Target: Gp50

Target sequence: MKTKFRAWDKDLKQMFHNVNPIFDADGNLDFIIYEYGNTGHDMIEIDLKKWDSAMLYHYDEGIPVELMQYTGLKDSEGTEIYEGDVVRVTHDEYFIDEVCTVIWGLDNNDPYPAFHMPELDTESNSFSEVFNVDGYFVKVIGNIYQNKELLEGE

Starting minibinder sequence: MSKELADLLAILERLVIVNGFRLGSLFDEKENASGKEKEKIEKEIAEVMKDLGEIAAEIIDEIIEEINK

The predicted pose of the binder on its target:
């Protein structure tokens, strides 16, 4: 099982890959560990509930981070697909060419405990169809935080 | 100092610290790399520095606006 995360920091406007989240007993995100370097020895731990300035100021606001989970799936070119990705899905024989978003947990405000792409009209889960039916091509083209323009025209 | 200004300064501080760790790690990797691997790392360093500069400029503009209120 490959459980991996990335995190979007709304204040820094930066995406951080391969982060390690730490949750409290109530399931709330408490800390994120950012790993740097090839050995995993270069780490910084970010307390999301506050940031203590080394110099001047105790920042007691929550750090606004959006955590995104790896789906466990790769696109047709081998790129890992994450929650919040914007993907292009095509099928020449079905005349499908759609720009989709990867989401977890909701379908039209109803609970949906799976990853899916709601823009695709499928009988079953959209990822199940796309990865089990021949002829689909999937390409990650961006994400909802860094590439908002890809959702224009939807 | 207003709370808005203090928050912006704290965000700027965190930006510099977090990206400083990223750059430090990349510089260490560069020391042990050669050829195409070294060129890839140098390109990544340049991209991190460019992004850092652009984001810092945005935060500084917000600070200037807050000071001028």
């Amino acid at each position: 099982m490959k459980t991996k995360f990335r995190a979007w920091d709304k204040d820094l406007k930066q995406m951080f890959h391969n982060v390690n989240p730490i949750f409290d007993a109530d399931g709330n995100l408490d800390f994120i560990i950012y790993e740097y370097g090839n050995t995993g020895h270069d780490m910084i731990e970010i307390d999301l509930k506050k940031w203590d300035s080394a110099m001047l100021y105790h920042y007691d606001e929550g750090i606004p981070v959006e955590l995104m989970q790896y789906t466990g799936l790769k696109d047709s070119e081998g790129t890992e697909i994450y929650e919040g990705d914007v993907v292009r899905v095509t099928h020449d024989e079905y005349f499908i060419d759609e720009v989709c978003t990867v989401i977890w947990g909701l379908d039209n405000n109803d609970p949906y405990p799976a990853f899916h792409m709601p823009e695709l009209d499928t009988e079953s889960n959209s990822f199940s169809e796309v990865f089990n039916v021949d002829g689909y091509f999937v390409k990650v083209i961006g994400n909802i935080y860094q590439n908002k323009e890809l959702l224009e025209g939807e | 100092m207003s709370k808005e200004l203090a928050d912006l300064l704290a965000i700027l501080e965190r930006l510099v610290i977090v990206n400083g760790f990223r750059l430090g790690s990349l510089f260490d990797e560069k020391e042990n790399a050669s050829g195409k691997e070294k060129e890839k790392i140098e390109k990544e360093i340049a991209e991190v520095m460019k992004d850092l500069g652009e984001i810092a400029a945005e935060i500084i503009d917000e600070i200037i606006e807050e000071i001028n209120k």

Every structure and outcome below is a computed prediction, and none has been measured in an experiment.

## Candidate 1: I11R

The I11R variant comes out at parity in predicted affinity. On the binder's first helix, Ile11 rests against target Asp11, and arginine does the same. The opposite charges might be expected to pair, but no salt bridge appears in the model. The starting design remains the incumbent, the best design so far.

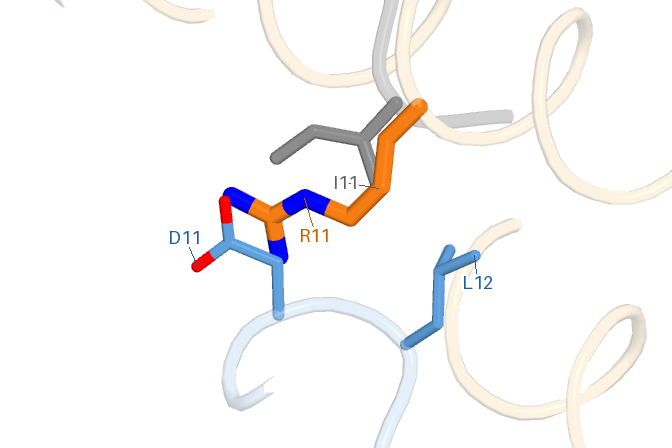
I11R beside target Asp11 and Leu12, with the old side chain in gray, the new one in orange and target residues in blue. Dashes in these pictures mark polar contacts in a single prediction; a bond that most other predictions lack is treated as absent in the text.

## Candidate 2: E13L

The predicted effect of E13L on affinity is detrimental. Binder Glu13, on helix 1, lies against target Ser53 and hydrogen-bonds to it. A leucine side chain cannot make that bond and may be too greasy for this spot, but the modelled complex is too uncertain to show its contacts. Glu13 stays.

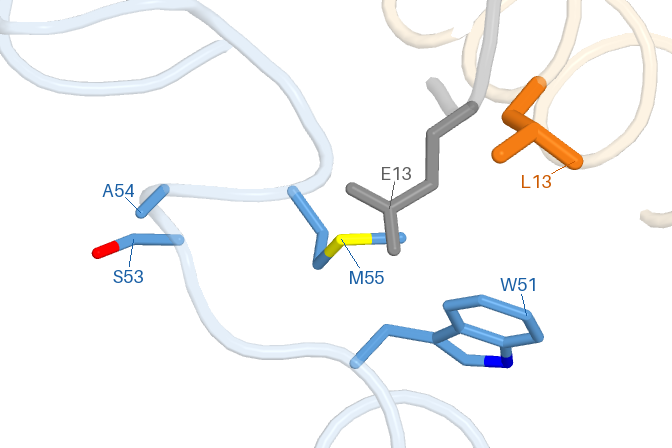
E13L with target Trp51, Ser53, Ala54 and Met55.

## Candidate 3: R14Y

Swap in R14Y and the design ends up a weaker binder in the prediction. From helix 1, binder Arg14 forms salt bridges with target Asp9 and Asp11 while lying against target Leu12, Trp51 and Ile63. The variant has no reliable placement on Gp50. A rigid, neutral ring probably cannot replace a flexible side chain that serves both acidic and hydrophobic neighbours. The swap is dropped.

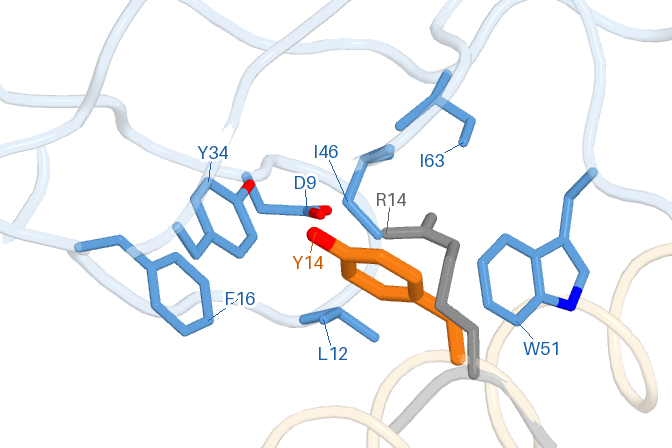
R14Y laid onto the incumbent's pose, among target residues including Asp9, Leu12, Trp51 and Ile63.

## Candidate 4: L15V

L15V, in the binder's first helix, is predicted to disfavor binding. Binder Leu15 makes a hydrophobic contact with target Leu12, and with valine the model finds no dependable binding arrangement. Valine is shorter and less suited to helices, so either lost reach or a less stable helix could be responsible. The incumbent keeps its leucine.

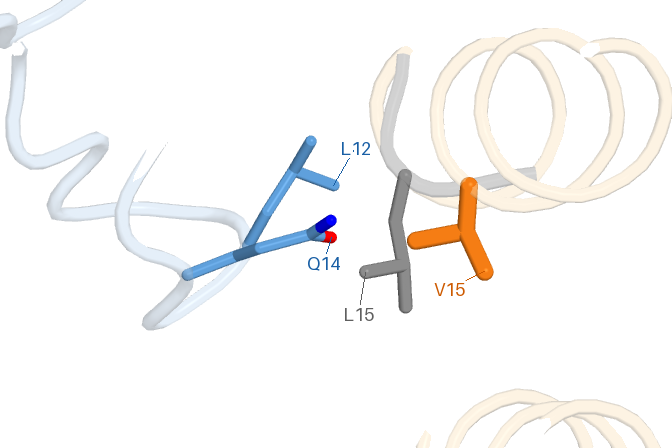
L15V next to target Leu12 and Gln14.

## Candidate 5: E13T

Modelling E13T suggests essentially unchanged binding. The hydrogen bond to target Ser53 disappears, and threonine only grazes target Leu56. Binder Arg22 gains contact with target Phe16, while binder Ala6 leaves target Tyr57 and binder Asp7 and Ala10 leave target Tyr59. Since threonine is tolerated and leucine is not, polarity may matter more here than the particular bond. The incumbent stands.

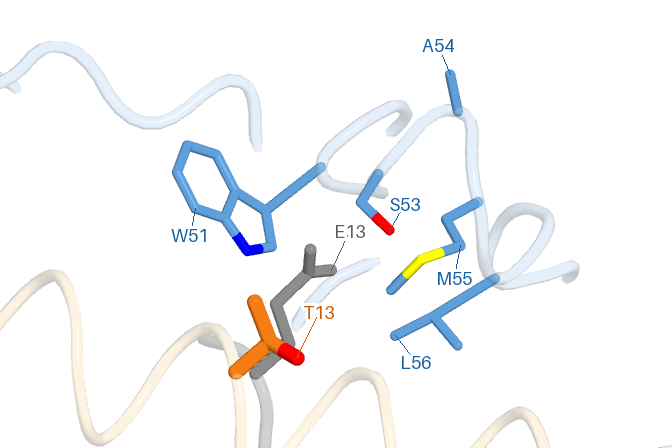
E13T with target Trp51 and the stretch from Ser53 to Leu56.

## Candidate 6: D7K

The D7K variant gives a gain in predicted affinity. Early in helix 1, binder Asp7 sits against target Tyr59, whereas lysine settles against target Tyr57. Elsewhere, binder Ile55 loses contact with target Leu12. No new salt bridge appears, but with target Asp11 and Glu61 nearby, a positive charge plausibly fits better than a negative one. D7K is carried forward in the new incumbent.

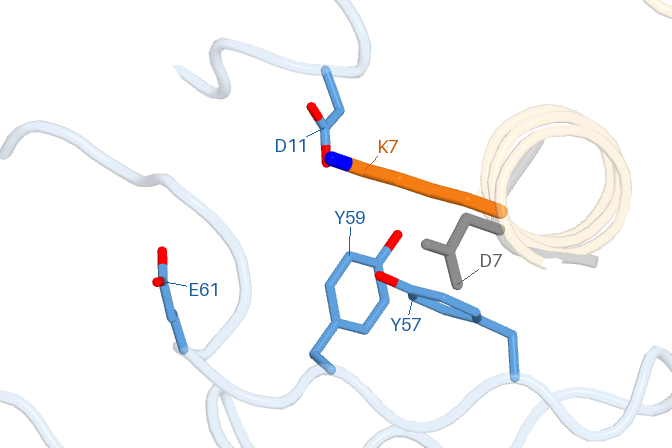
D7K among target Asp11, Tyr57, Tyr59 and Glu61.

## Candidate 7: S25Y

No real effect on affinity is expected from S25Y. Binder Ser25, late in helix 1, touches target Tyr36. Tyrosine keeps that contact and extends to target Gly37, but binder Val18 comes away from target Tyr34. The gain and loss may offset each other, and the swap is not kept.

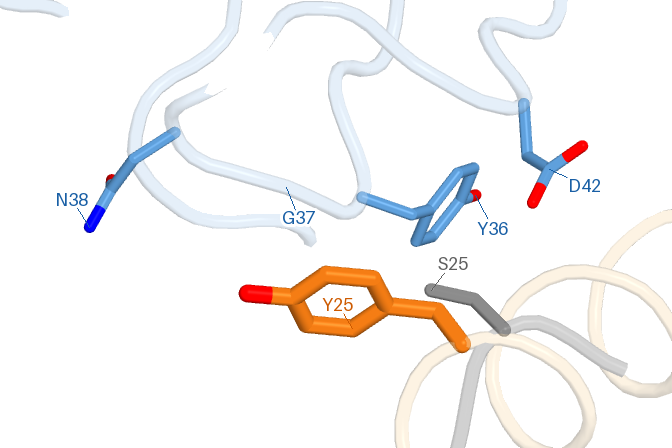
S25Y near target Tyr36, Gly37, Asn38 and Asp42.

## Candidate 8: A10L

With A10L swapped in, the binder ends up weaker in the model. In the incumbent, the small Ala10 on helix 1 sits against target Tyr57. Leucine meets target Trp51 instead, and binder Glu13 loses its hydrogen bond to target Ser53, although binder Ile55 regains target Leu12. The extra bulk seems to disturb the seating of this part of the helix. Alanine stays.

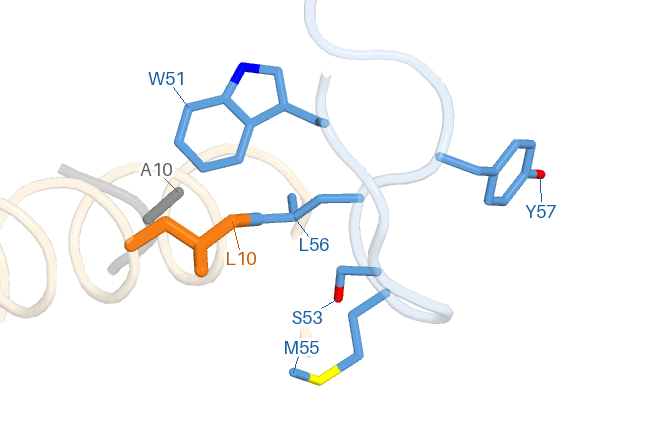
A10L with target Trp51, Ser53, Met55, Leu56 and Tyr57.

## Candidate 9: N19Y

Within the binder's first helix, N19Y is expected to work against binding. Binder Asn19 hydrogen-bonds to target Gln14. Tyrosine also bonds to that residue and adds packing against it, so the contacts do not explain the loss. The incumbent retains asparagine.

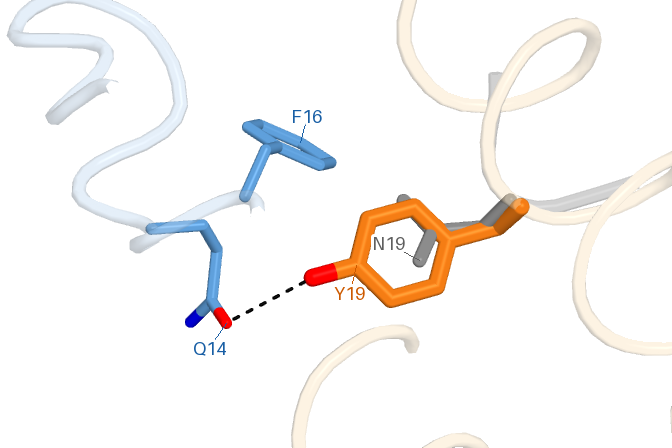
N19Y beside target Gln14 and Phe16.

## Candidate 10: A10K

The calculation for A10K suggests poorer binding. Where binder Ala10 touches target Tyr57, lysine finds no stable partner. The binder shifts, its Glu13 loses the hydrogen bond to target Ser53, and its Arg14 leaves target Trp51. Taken with A10L, this points to a need for a small side chain, since both a hydrophobic and a charged enlargement carry a cost. The swap is discarded.

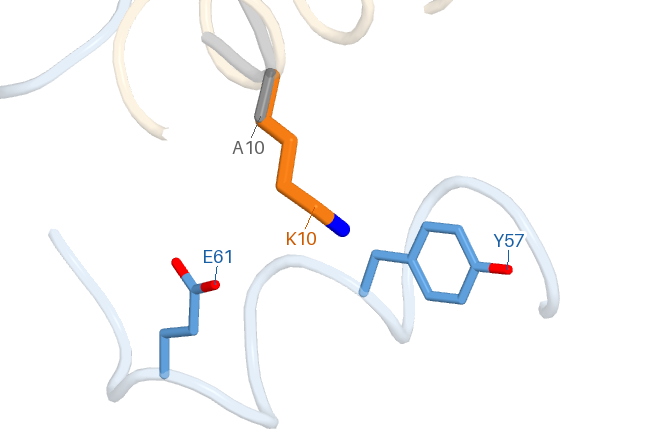
A10K near target Tyr57 and Glu61, with the old binder laid onto the new pose.

## Candidate 11: S25E

The S25E variant shows a loss in predicted affinity. Glutamate keeps serine's contact with target Tyr36 and adds target Gly37. Tyrosine reaches the same residues without penalty, so size is an unlikely cause. The negative charge, with target Asp42 in the vicinity, is a more plausible one. Binder Ser25 stays.

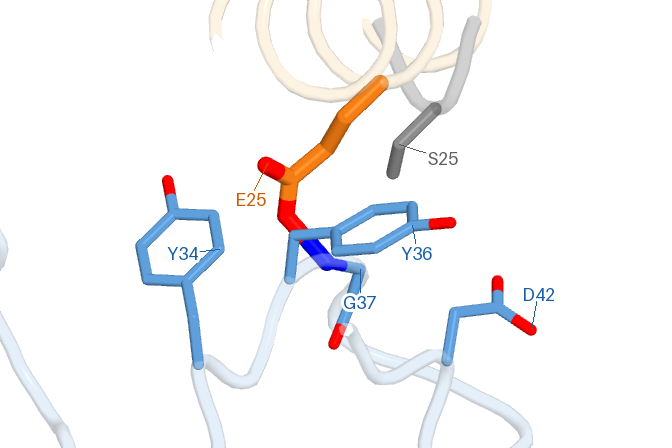
S25E with target Tyr34, Tyr36, Gly37 and Asp42.

## Candidate 12: D51H

The computed effect of D51H on affinity is strongly beneficial. Binder Asp51, on helix 2, has no lasting contact with Gp50. Histidine hydrogen-bonds to the backbone of target Leu12 and lies against target Lys13 and Gln14. Binder Ile55 also moves its packing from target Gln14 to target Leu12 and Lys13. The gain probably comes from turning an idle position into an anchor for the second helix. The incumbent now carries D7K and D51H.

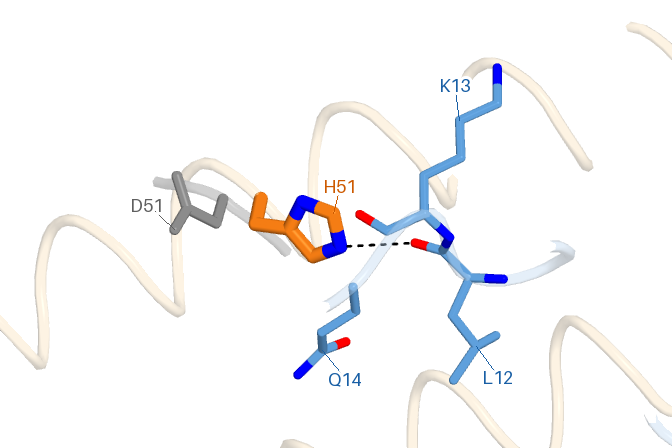
D51H alongside target Leu12, Lys13 and Gln14.

## Candidate 13: H51F

Swap in H51F and the predicted result is a far weaker binder. Like histidine, phenylalanine covers target Lys13 and Gln14, but it cannot hydrogen-bond to the backbone of target Leu12. Binder Arg14 and Ile55 also lose touch with that leucine, and binder Glu13 stops packing against target Ser53. A ring alone appears insufficient, which suggests that histidine's polar nitrogens matter. Binder His51 is retained.

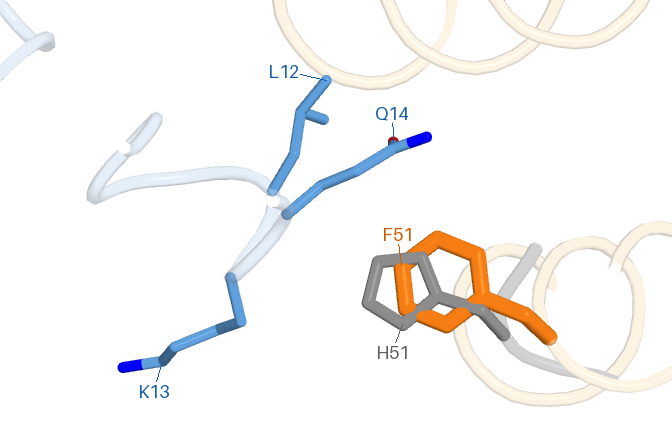
H51F alongside target Leu12, Lys13 and Gln14.

## Candidate 14: K7F

K7F, early in the binder's first helix, strongly disfavors binding in the model. In the current incumbent, Lys7 lies against target Tyr59 and forms a salt bridge with target Glu61. Phenylalanine removes the charge, a likely contributor to the loss, though the variant cannot be placed firmly enough to read its contacts. Lysine stays.

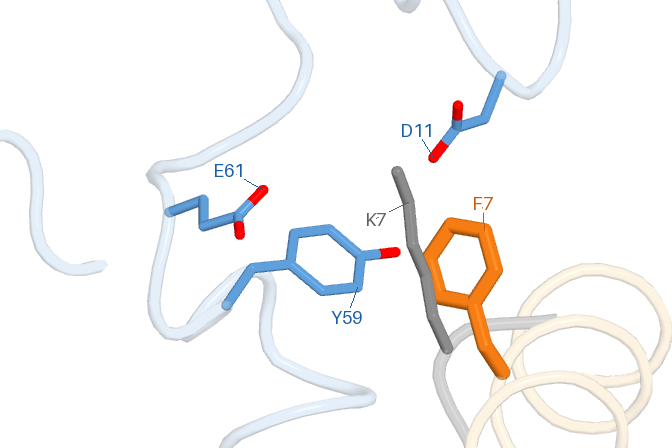
K7F near target Asp11, Tyr59 and Glu61.

## Candidate 15: R14Y

Modelling R14Y on the current incumbent suggests far poorer binding. The swap again removes the arginine that pairs with target Asp9 and Asp11 and nestles against target Leu12, Trp51 and Ile63, and again no trustworthy complex emerges. D7K and D51H apparently cannot compensate, so binder Arg14 remains.

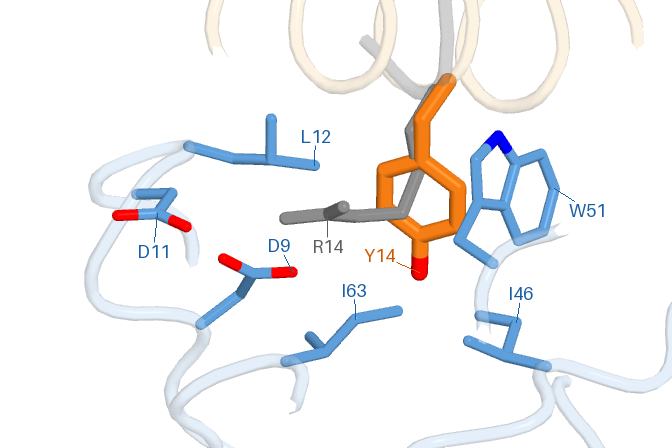
R14Y laid onto the incumbent's pose, with target Asp9, Asp11, Leu12, Ile46, Trp51 and Ile63.

## Candidate 16: I55T

The I55T variant is about level with the incumbent in predicted affinity. On helix 2, binder Ile55 contacts target Leu12 and Lys13, while the smaller threonine merely brushes the leucine. Binder Val18 also loses target Tyr34. This packing seems to contribute little, but the swap brings no advantage and is left out.

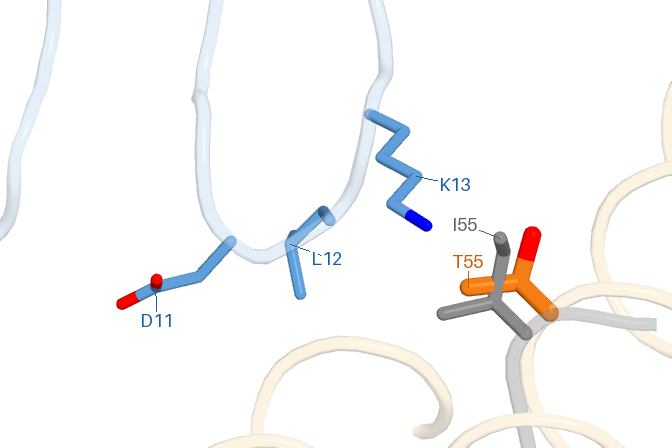
I55T with target Asp11, Leu12 and Lys13.

## Candidate 17: K7M

The expected effect of K7M on affinity is detrimental. Methionine makes only glancing contact with target Tyr59 and cannot keep lysine's salt bridge to target Glu61. Because it resembles lysine in length and flexibility, charge is the likeliest difference, consistent with aspartate and phenylalanine also trailing lysine here. The incumbent is unchanged.

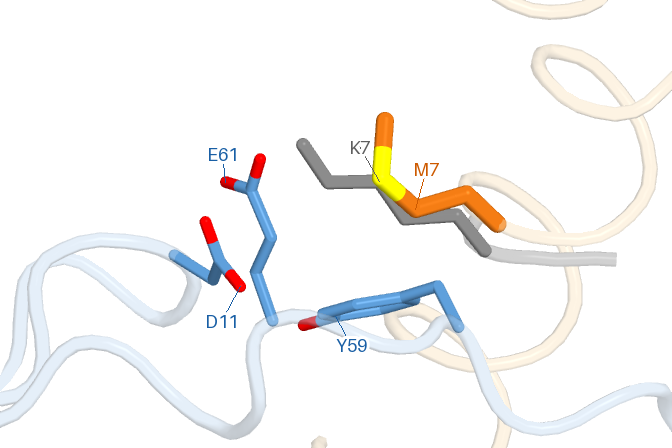
K7M near target Asp11, Tyr59 and Glu61.

## Candidate 18: R22I

Swap in R22I and the design is predicted to end up a stronger binder. Binder Arg22, on helix 1, lies along target Tyr36 and hydrogen-bonds to its backbone. Isoleucine instead meets target Tyr34, which binder Val18 gives up. The salt bridge from binder Lys7 to target Glu61 also goes, as does a hydrogen bond from binder Glu29 to target Asn38. A compact hydrophobic side chain may suit this aromatic patch well enough to outweigh those losses. R22I joins the incumbent.

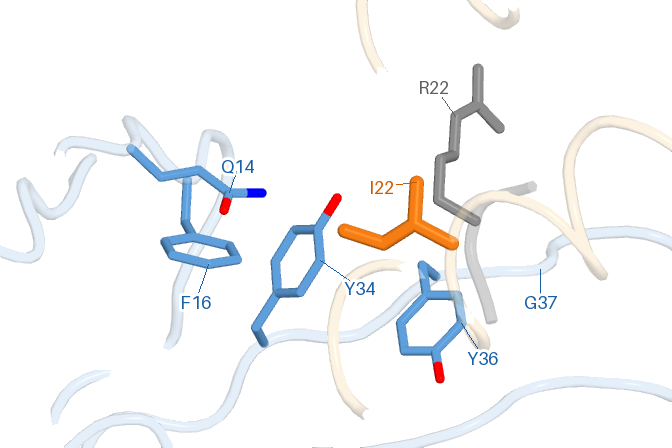
R22I among target Gln14, Phe16, Tyr34, Tyr36 and Gly37.

## Candidate 19: R14K

R14K, in the middle of the binder's first helix, is computed to disfavor binding heavily. Lysine keeps the salt bridge to target Asp9 and the packing with target Leu12 and Trp51, but loses target Asp11 and Ile63. The binder shifts, bringing its Lys7 to target His58 and its Ala10 to target Met55, while its Glu13 loses the bond to target Ser53 and its Ile22 leaves target Tyr34. Positive charge alone seems inadequate; arginine's broad guanidinium group is probably needed to span the aspartates. The swap is rejected.

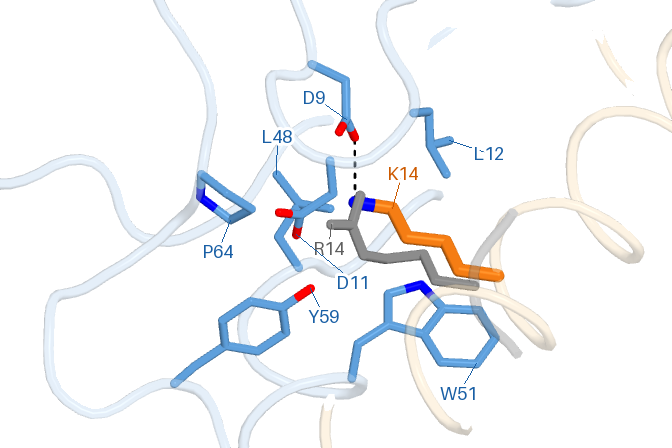
R14K among target residues including Asp9, Asp11, Leu12 and Trp51.

## Final design

The best design overall carries D7K, R22I and D51H. Its predicted binding is far better than that of the start, and its interface is modelled with confidence.

Final sequence: MSKELAKLLAILERLVIVNGFILGSLFDEKENASGKEKEKIEKEIAEVMKHLGEIAAEIIDEIIEEINK

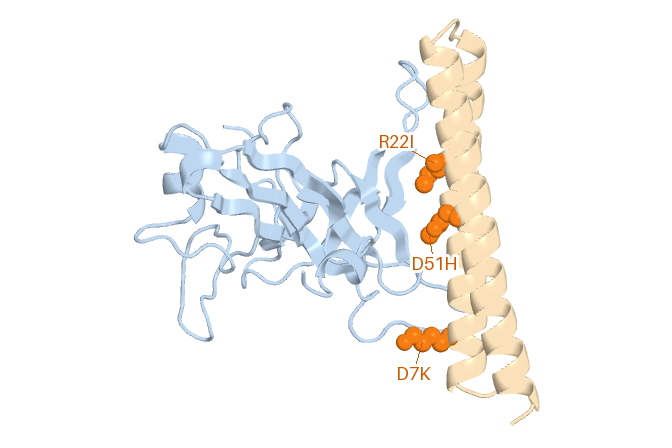
The whole final complex, with Gp50 in pale blue, the binder in pale orange and the side chains that differ from the start as orange spheres.

## What Gp50 wants from a binder

The predictions favor an interface centred on binder Arg14, which pairs with target Asp9 and Asp11 and fits against target Leu12, Trp51 and Ile63. On helix 2 they favor binder His51, whose ring combines packing with hydrogen bonds to the backbone of target Leu12 and Lys13.

Along helix 1, they favor hydrophobic side chains at binder Leu15, against target Leu12, and binder Ile22, against target Tyr34. Binder Ile17, Val18 and Phe21 extend this face, and binder Glu58 pairs with target Lys13, though none of these is varied here. The binder also does best with a positive charge at position 7, a small alanine at 10, a polar residue at 13 and asparagine at 19, facing target Gln14. Its positions 11, 25 and 55 tolerate arginine, tyrosine and threonine respectively, without gain.

The predictions argue against replacing binder Arg14, even with lysine, and against a ring that cannot hydrogen-bond at binder position 51. They also disfavor an uncharged hydrophobic residue at 7, bulk at 10, leucine at 13, valine at 15, tyrosine at 19, and acidic side chains at 7, 25 and 51.